Researcher: A tyrosine on one helix of the target, a putative RNA-binding protein with a KH domain, lies against the nanobody that serves as our starting binder.

The target sequence is MSLTPTQRRYLRTLTHDLRPVILLGAKGATDAVAKELGNALDQHELVKIRLSGGDKDERQAQIDFLIAGTGAESIQQIGHVVVLFRRNNDDPKLALPR

The starting nanobody is QVQLVEYGGGSVQAGGYLRLSCVASGSISSSSAMGWYRQAPGKERELVASITKGGILFYADSVKGRFTISRDNAKNTVYLQMNSLKPEDTAVYYCAALDVSYGPKYYWGQGTQVTVSS

Folding the sequences together gives this model.
Amino acid sequence: MSLTPTQRRYLRTLTHDLRPVILLGAKGATDAVAKELGNALDQHELVKIRLSGGDKDERQAQIDFLIAGTGAESIQQIGHVVVLFRRNNDDPKLALPR
Amino acid sequence: QVQLVEYGGGSVQAGGYLRLSCVASGSISSSSAMGWYRQAPGKERELVASITKGGILFYADSVKGRFTISRDNAKNTVYLQMNSLKPEDTAVYYCAALDVSYGPKYYWGQGTQVTVSS
């Protein structure tokens, strides 16, 4: 079930105070990173990731790879940081608005 | 442990106002966000307003322009000013604190009843 506009607006209010849980290294977004991200999404639902260097297209490719590997949704991207969300339907963590 | 106690509930006529307060005790200072939820009979609890430690605000569409959330760090207190109250605002209002340090963790108050009669 995809996030509503109201839910996205709420999640965006939380992003500034998040610390990056995942830091991409020189190899960028790998299958191992996607697996690590999946585990972090189960624990946090809302995860901040520091992307590796490179230009805007390279950073977008890293984001696209992680979304494809986890099924997460993008909430915010600013510079080298992206925040992704995936609901833990078995054990919901965040009390989202409707 | 974090304990939250709500004050200021009561009964008013439509068009009236109330000010809720939520006093935090224990180790609340590290919370990422505080806010107000409400639950009307037969309905799910819904987020009304939120304020992060950085001062970023959220309001449900149903209360925008009528409700104002604010925070007094010196008193460890969060307020909800509710103006232009409508019967549909009738609910139990719960204070909540959200800590995201080790995954999201909510702390809830006991709730305070707000009743708006027409």
């Amino acid at each position: 079930m995809s996030l509503t506009p109201t839910q996205r607006r709420y999640l965006r209010t939380l992003t500034h105070d998040l610390r990056p849980v995942i830091l991409l290294g020189a190899k960028g977004a790998t299958d191992a990173v996607a697996k690590e991200l999946g585990n972090a999404l189960d624990q946090h639902e809302l995860v901040k990731i520091r992307l590796s260097g490179g230009d805007k297209d390279e950073r977008q490719a890293q984001i696209d790879f992680l979304i494809a590997g986890t099924g997460a949704e993008s909430i915010q991207q600013i510079g080298h940081v992206v925040v992704l969300f995936r609901r833990n339907n078995d054990d919901p963590k965040l009390a989202l608005p409707r | 442990q974090v304990q939250l106690v709500e004050y200021g509930g009561g009964s008013v006529q439509a068009g009236g106002y109330l000010r809720l307060s939520c006093v935090a005790s224990g180790s609340i200072s590290s919370s990422s966000a505080m806010g107000w939820y409400r639950q009307a009979p037969g309905k799910e609890r819904e987020l009304v307003a939120s304020i992060t430690k950085g001062g970023i605000l959220f309001y449900a569409d149903s209360v925008k322009g009528r409700f104002t959330i604010s925070r007094d760090n010196a008193k460890n207190t969060v307020y909800l000013q509710m103006n232009s109250l409508k019967p549909e605002d009738t609910a139990v209002y719960y204070c909540a604190a959200l800590d995201v340090s080790y995954g999201p963790k909510y702390y809830w108050g006991q709730g305070t009843q707000v009743t708006v009669s027409s």

With both chains numbered sequentially, without an antibody scheme, how do they meet?

Modeller: All structures and binding effects here come from computation, and none is a laboratory measurement. That tyrosine is Y10. The binder's F58, in CDR2, rests against it and against the target's T6, R9 and P97. The binder's framework adds salt bridges from D61 to R9 and from E46 to R98, while CDR3 covers the target's L14, L18, H44 and the loop from K93 to A95. Every mutation is in the binder, and each candidate is compared with the parent sequence, meaning the best design so far.

Researcher: What does S101T in CDR3 do?

Modeller: It is predicted to be tolerated, with about the same binding. Neither serine nor threonine holds a steady target contact here. The binder's T52 picks up packing against the target's T13, but the parent sequence stays.

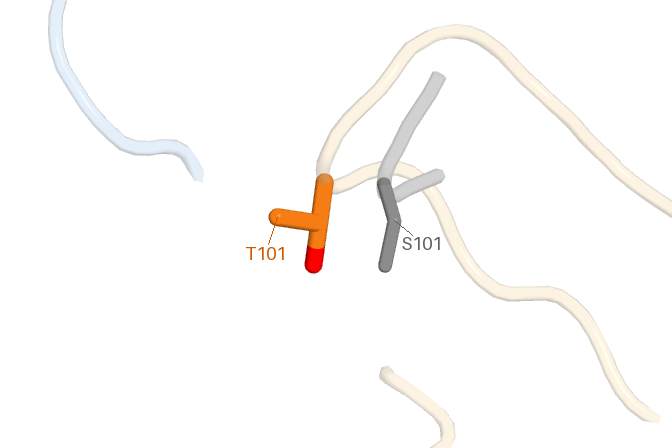
S101T has no target residue near enough to draw; close-ups show the old side chain in gray, the new one in orange and target residues in blue. In every panel, a dashed line is a polar contact in that particular model; the text goes by what most predictions agree on, which may be fewer bonds.

Researcher: And K53R in CDR2?

Modeller: Computed binding holds level, so it is not adopted. Both positive side chains only graze the target's D17. The salt bridge from the binder's E46 to R98 disappears without evident cost.

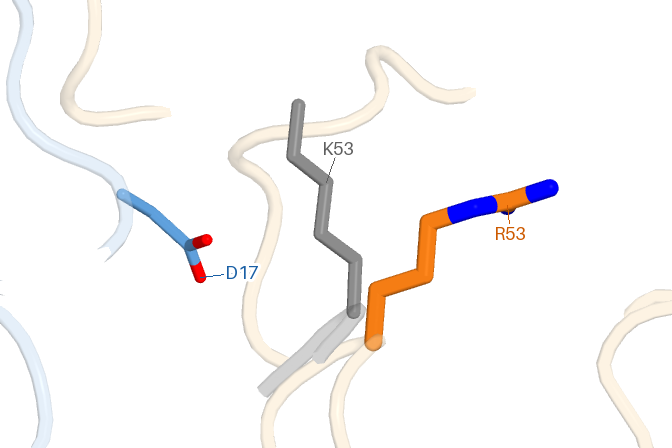
K53R is shown with the target's D17.

Researcher: What about L98I in CDR3?

Modeller: That candidate comes out behind in the prediction. Leucine nestles against the target's L14 and L94, whereas isoleucine only brushes them and Y10. Branching closer to the backbone probably suits this hydrophobic patch less well, and new contacts elsewhere with the target's D17 and R19 do not compensate.

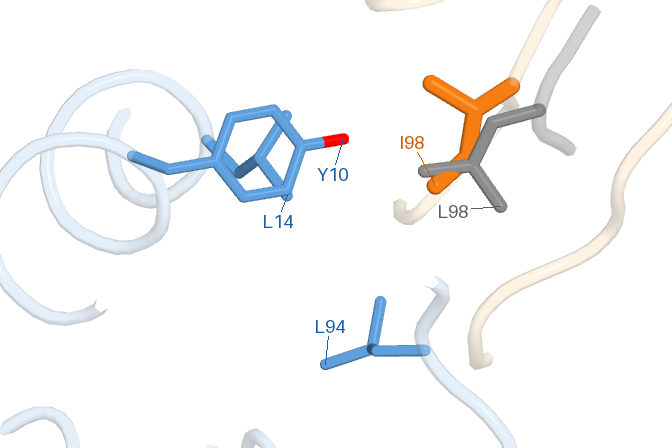
L98I is shown with the target's Y10, L14 and L94.

Researcher: Suppose Y59I in CDR2 is paired with Y106S in CDR3.

Modeller: Computed binding goes down. Position 59 keeps its hydrogen bond to the target's R9, which uses the binder's backbone. Y106, however, lies against the target's L94 and A95 and hydrogen-bonds to the A95 backbone, and serine gives all that up for a faint touch on K93. I suspect that loss, though the pair cannot separate the two mutations.

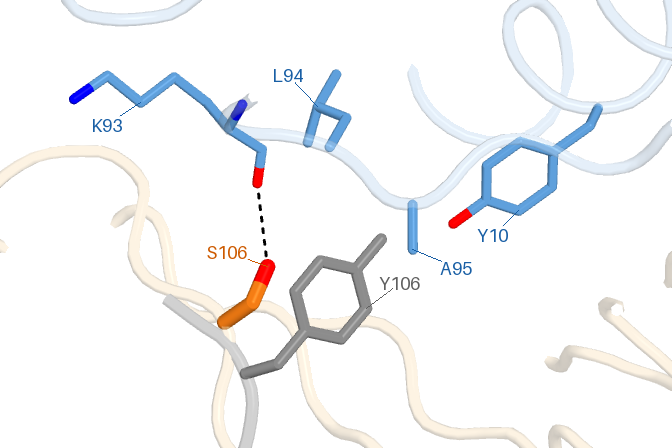
Y106S is shown with the target's Y10, K93, L94 and A95.

Researcher: How do S50R and K53R fare together in CDR2?

Modeller: They are predicted to be severely damaging. The model cannot place the binder reliably, so there are no new contacts to read. Since K53R alone is neutral, S50R is the likely cause. The small serine sits just beside the target's Y10, where arginine may have no room.

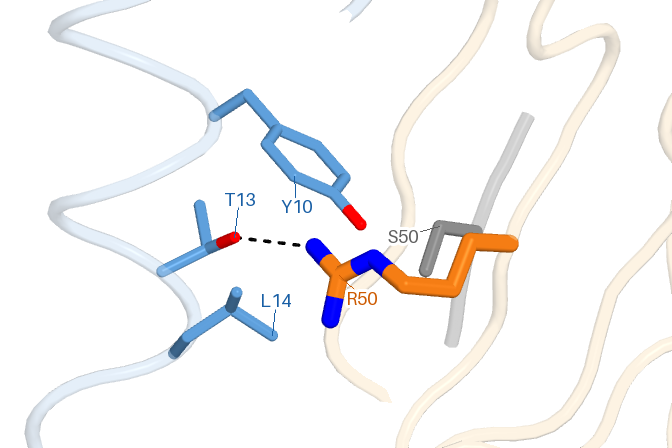
S50R is shown with the target's Y10, T13 and L14.

Researcher: What happens with Y106F?

Modeller: It comes out behind in the prediction. Phenylalanine preserves the packing on the target's L94 and A95, but has no hydroxyl to bond with the A95 backbone. That suggests the ring alone is not enough.

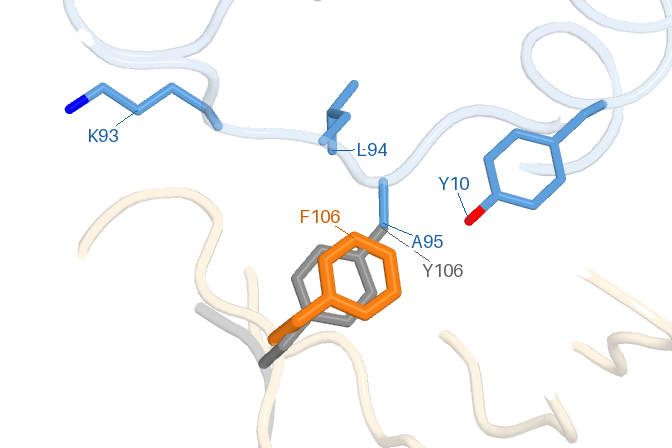
Y106F is shown with the target's Y10, K93, L94 and A95.

Researcher: And S50F with L57I, both in CDR2?

Modeller: Computed binding goes down sharply, and no dependable arrangement of the complex emerges. In the parent sequence, S50 skims the target's Y10 and L57 skims T13. Neither mutation is isolated, but two chemically different large residues at 50 now accompany the same outcome, which points to crowding.

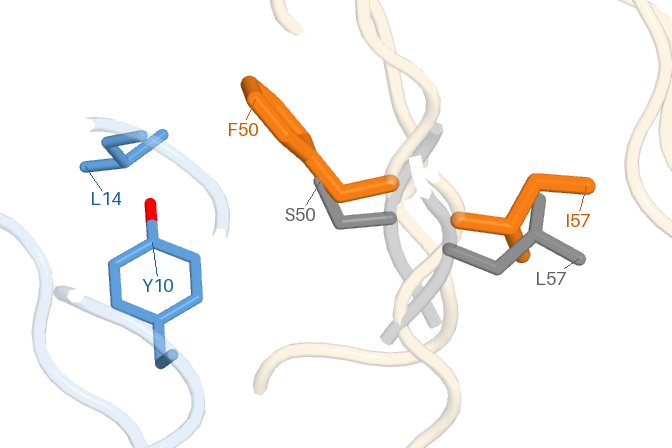
S50F and L57I are shown with the target's Y10 and L14.

Researcher: What does Y106S do by itself?

Modeller: It is predicted to be damaging. Again serine merely grazes the target's K93, losing the packing on L94 and A95 and the bond to the A95 backbone. It could therefore account for the earlier decline without Y59I.

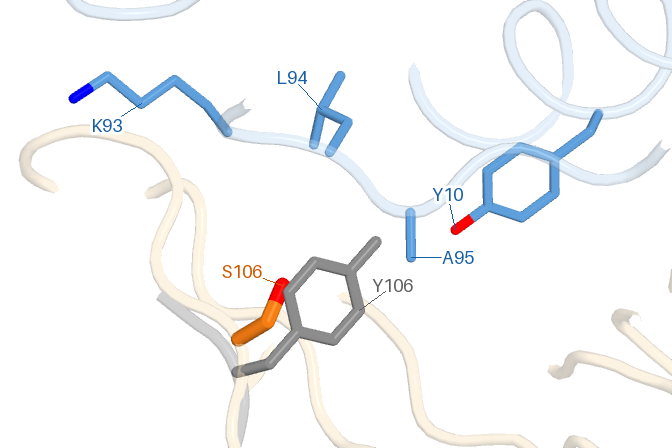
Y106S is shown with the target's Y10, K93, L94 and A95.

Researcher: How about I56T in CDR2?

Modeller: The prediction has it as tolerated. Threonine sits against the target's T13 as isoleucine does, so this spot seems to accept a smaller, more polar branched residue. Extra packing elsewhere on the target's T13, D17 and R19 brings no clear gain, and the parent sequence is unchanged.

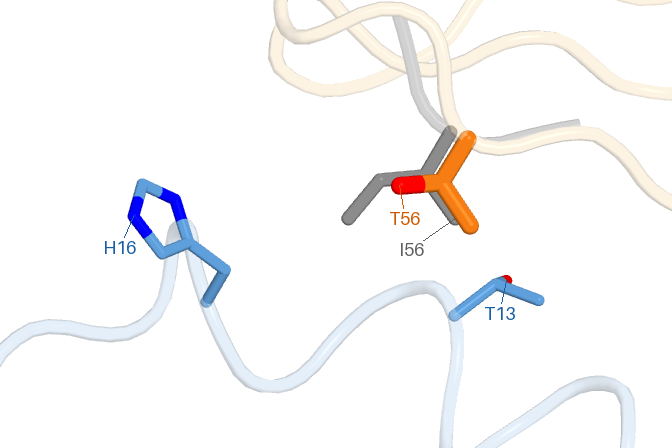
I56T is shown with the target's T13 and H16.

Researcher: And F58L?

Modeller: This candidate comes out far behind in the prediction, with no trustworthy placement on the target. The phenylalanine ring spans the target's T6, R9 and Y10 on the helix and P97 near the chain's end. Leucine is also hydrophobic, but presumably lacks the broad, flat face needed to bridge them.

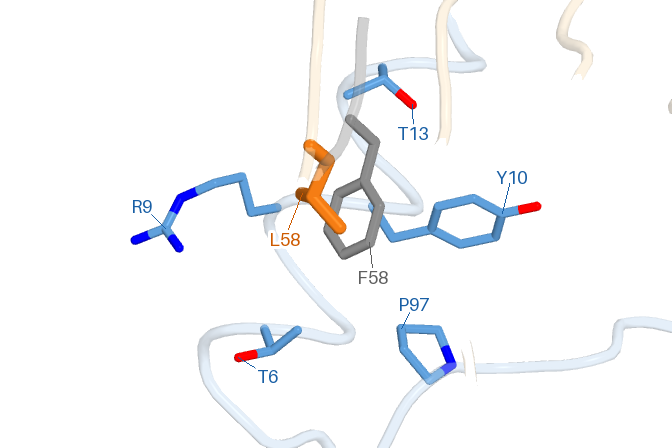
F58L is shown with the target's T6, R9, Y10, T13 and P97.

Researcher: What comes of G54S in CDR2?

Modeller: It is predicted to be advantageous. Glycine hardly reaches the target's D17, while serine hydrogen-bonds to H16 and D17 and adds a bond from its own backbone to D17. A small hydroxyl side chain plausibly suits this polar edge. The binder's Y106 also gains a hydrogen bond to Y10, and G54S joins the parent sequence.

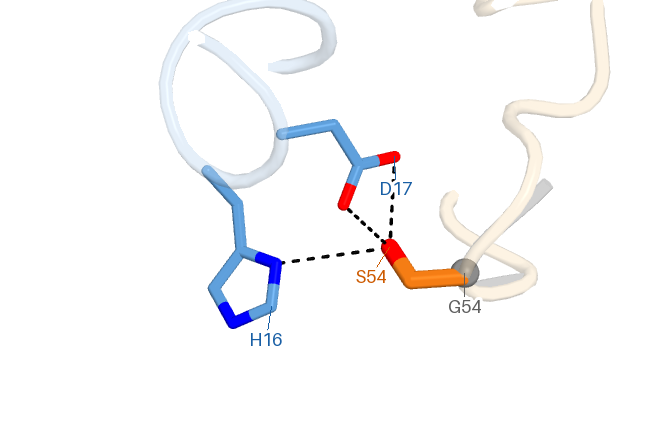
G54S is shown with the target's H16 and D17.

Researcher: On that background, what about L98P with Y106Q?

Modeller: Computed binding goes down steeply. Proline gives up leucine's close fit against the target's L14 and L94. Glutamine hydrogen-bonds to the target's backbone at K93 and A95, but loses the L94 packing and the bond to Y10. The binder's P104 also comes away from H44 and K93. Lost hydrophobic contact is a likely reason, though I cannot divide it between the mutations.

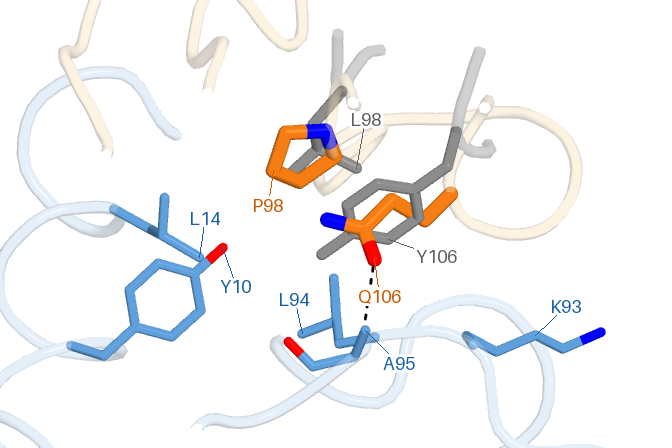
Y106Q and L98P are shown with the target's Y10, L14, K93, L94 and A95.

Researcher: And F58R combined with Y102E in CDR3?

Modeller: The pair is predicted to be heavily damaging, and the binding geometry becomes uncertain. Y102 only brushes the target's Q43 and H44, so F58R is the stronger suspect, though it is not isolated. It removes the bridging ring and puts a positive charge near the target's R9.

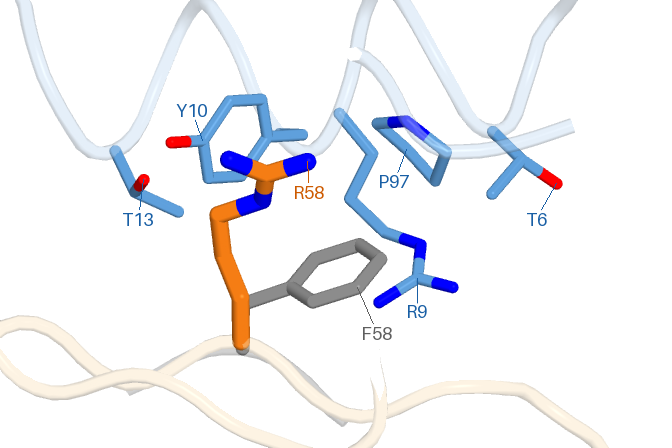
F58R, with the variant laid onto the earlier design's pose, is shown with the target's T6, R9, Y10, T13 and P97.

Researcher: What does K53R do now that S54 is next door?

Modeller: It is again predicted to be tolerated, with no real gain. Arginine, like lysine, stays at the fringe of the target's D17, and the parent sequence keeps K53.

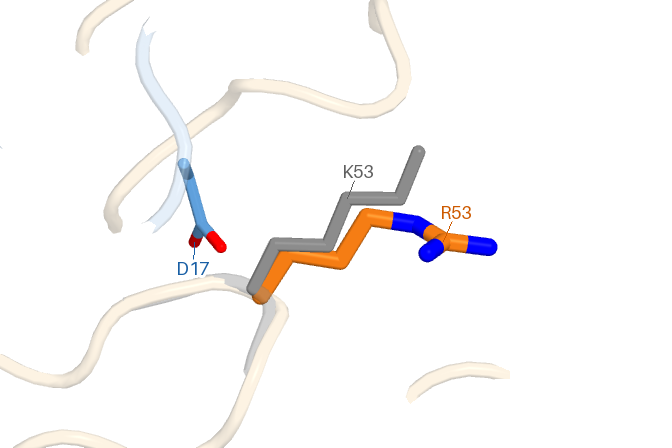
K53R is shown with the target's D17.

Researcher: What about S31Y in CDR1 together with S101T?

Modeller: They come out far ahead in the prediction, and both enter the parent sequence. T101 now hydrogen-bonds to the target's D17, leans on R19 and pairs backbone to backbone with it. The binder's S32 also bonds to D17, although S54 loses its bonds there and Y37 loses its bond to the A95 backbone.

Y31 has no steady target contact, and S101T alone was neutral before G54S, so neither mutation can take the credit. Y31 may influence how the loops settle, but the contacts do not show that.

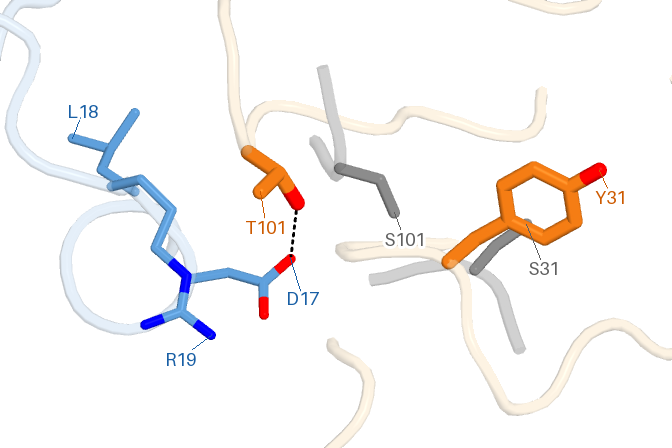
S101T and S31Y, with the old binder laid onto the new pose, are shown with the target's D17, L18 and R19.

Researcher: From there, how do T101K and Y106K fare?

Modeller: Computed binding goes down a long way. K101 forms a salt bridge with the target's D17 and keeps the backbone pairing with R19, but loses the packing on R19. K106 bonds to the K93 backbone in place of tyrosine's contacts with L94 and A95. Whichever mutation matters more, the new salt bridge does not rescue the pair.

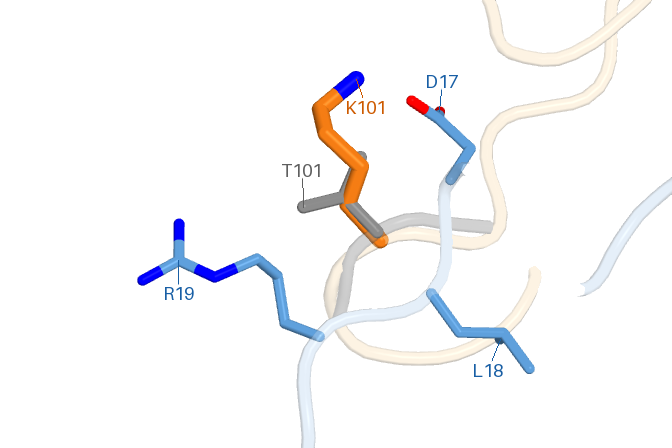
T101K is shown with the target's D17, L18 and R19.

Researcher: And T101G with Y106W?

Modeller: That combination is predicted to be very damaging. Glycine has no steady target contact, and the binder's S32 and K53 lose their hydrogen bond and salt bridge to D17. Tryptophan covers the target's L94 and A95 but bonds to the backbone of K93 instead of A95. The loosened network around D17 may explain much of the drop, though either mutation could contribute.

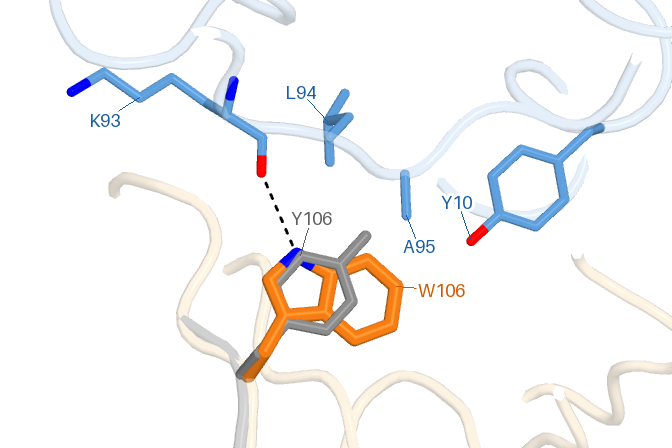
Y106W is shown with the target's Y10, K93, L94 and A95.

Researcher: What does Y102W do?

Modeller: Computed binding stays about the same. Either aromatic ring lies against the target's R19, so the larger one appears to add nothing, and Y102 remains.

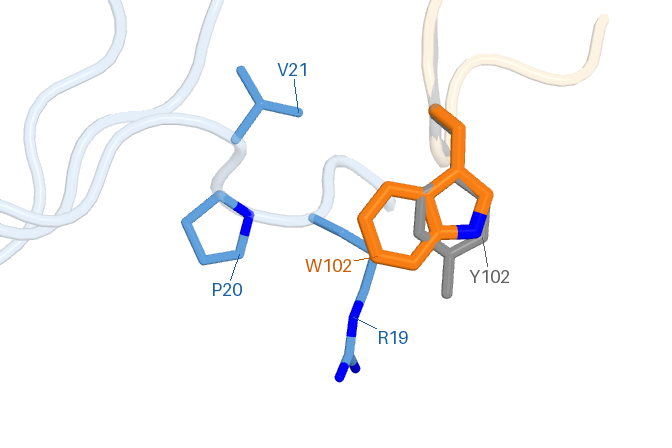
Y102W is shown with the target's R19, P20 and V21.

Researcher: Which design is best overall?

Modeller: The one carrying S31Y, G54S and S101T. Its predicted binding is far better than that of the starting nanobody, and its interface is modelled with confidence.

Its sequence is QVQLVEYGGGSVQAGGYLRLSCVASGSISSYSAMGWYRQAPGKERELVASITKSGILFYADSVKGRFTISRDNAKNTVYLQMNSLKPEDTAVYYCAALDVTYGPKYYWGQGTQVTVSS

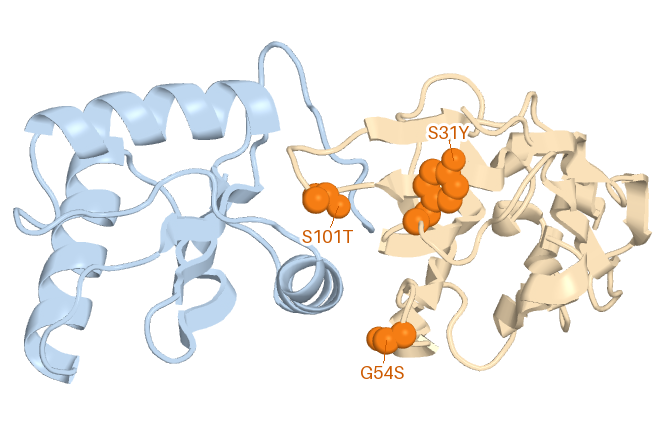
The final complex has the target in pale blue and the binder in pale orange, with side chains that differ from the start as orange spheres.

Researcher: So what does this target want from a binder?

Modeller: The predictions favor a hydrophobic centre with polar edges. They favor phenylalanine at binder position 58 across the target's T6, R9, Y10 and P97, leucine at 98 against L14, and tyrosine at 106, with its ring on L94 and its hydroxyl at the A95 backbone. The binder's acidic E46 and D61 meet the target's R98 and R9, although neither is tested by mutation.

Around the target's D17 and R19, the predictions favor small hydrogen-bonding residues, S32 and T101, in the company of Y31 and S54. There is some latitude for lysine or arginine at 53, isoleucine or threonine at 56, and tyrosine or tryptophan at 102. They argue against bulk at 50, removing the ring at 58, reshaping the leucine at 98, and trading away either the packing or the hydrogen bond of Y106.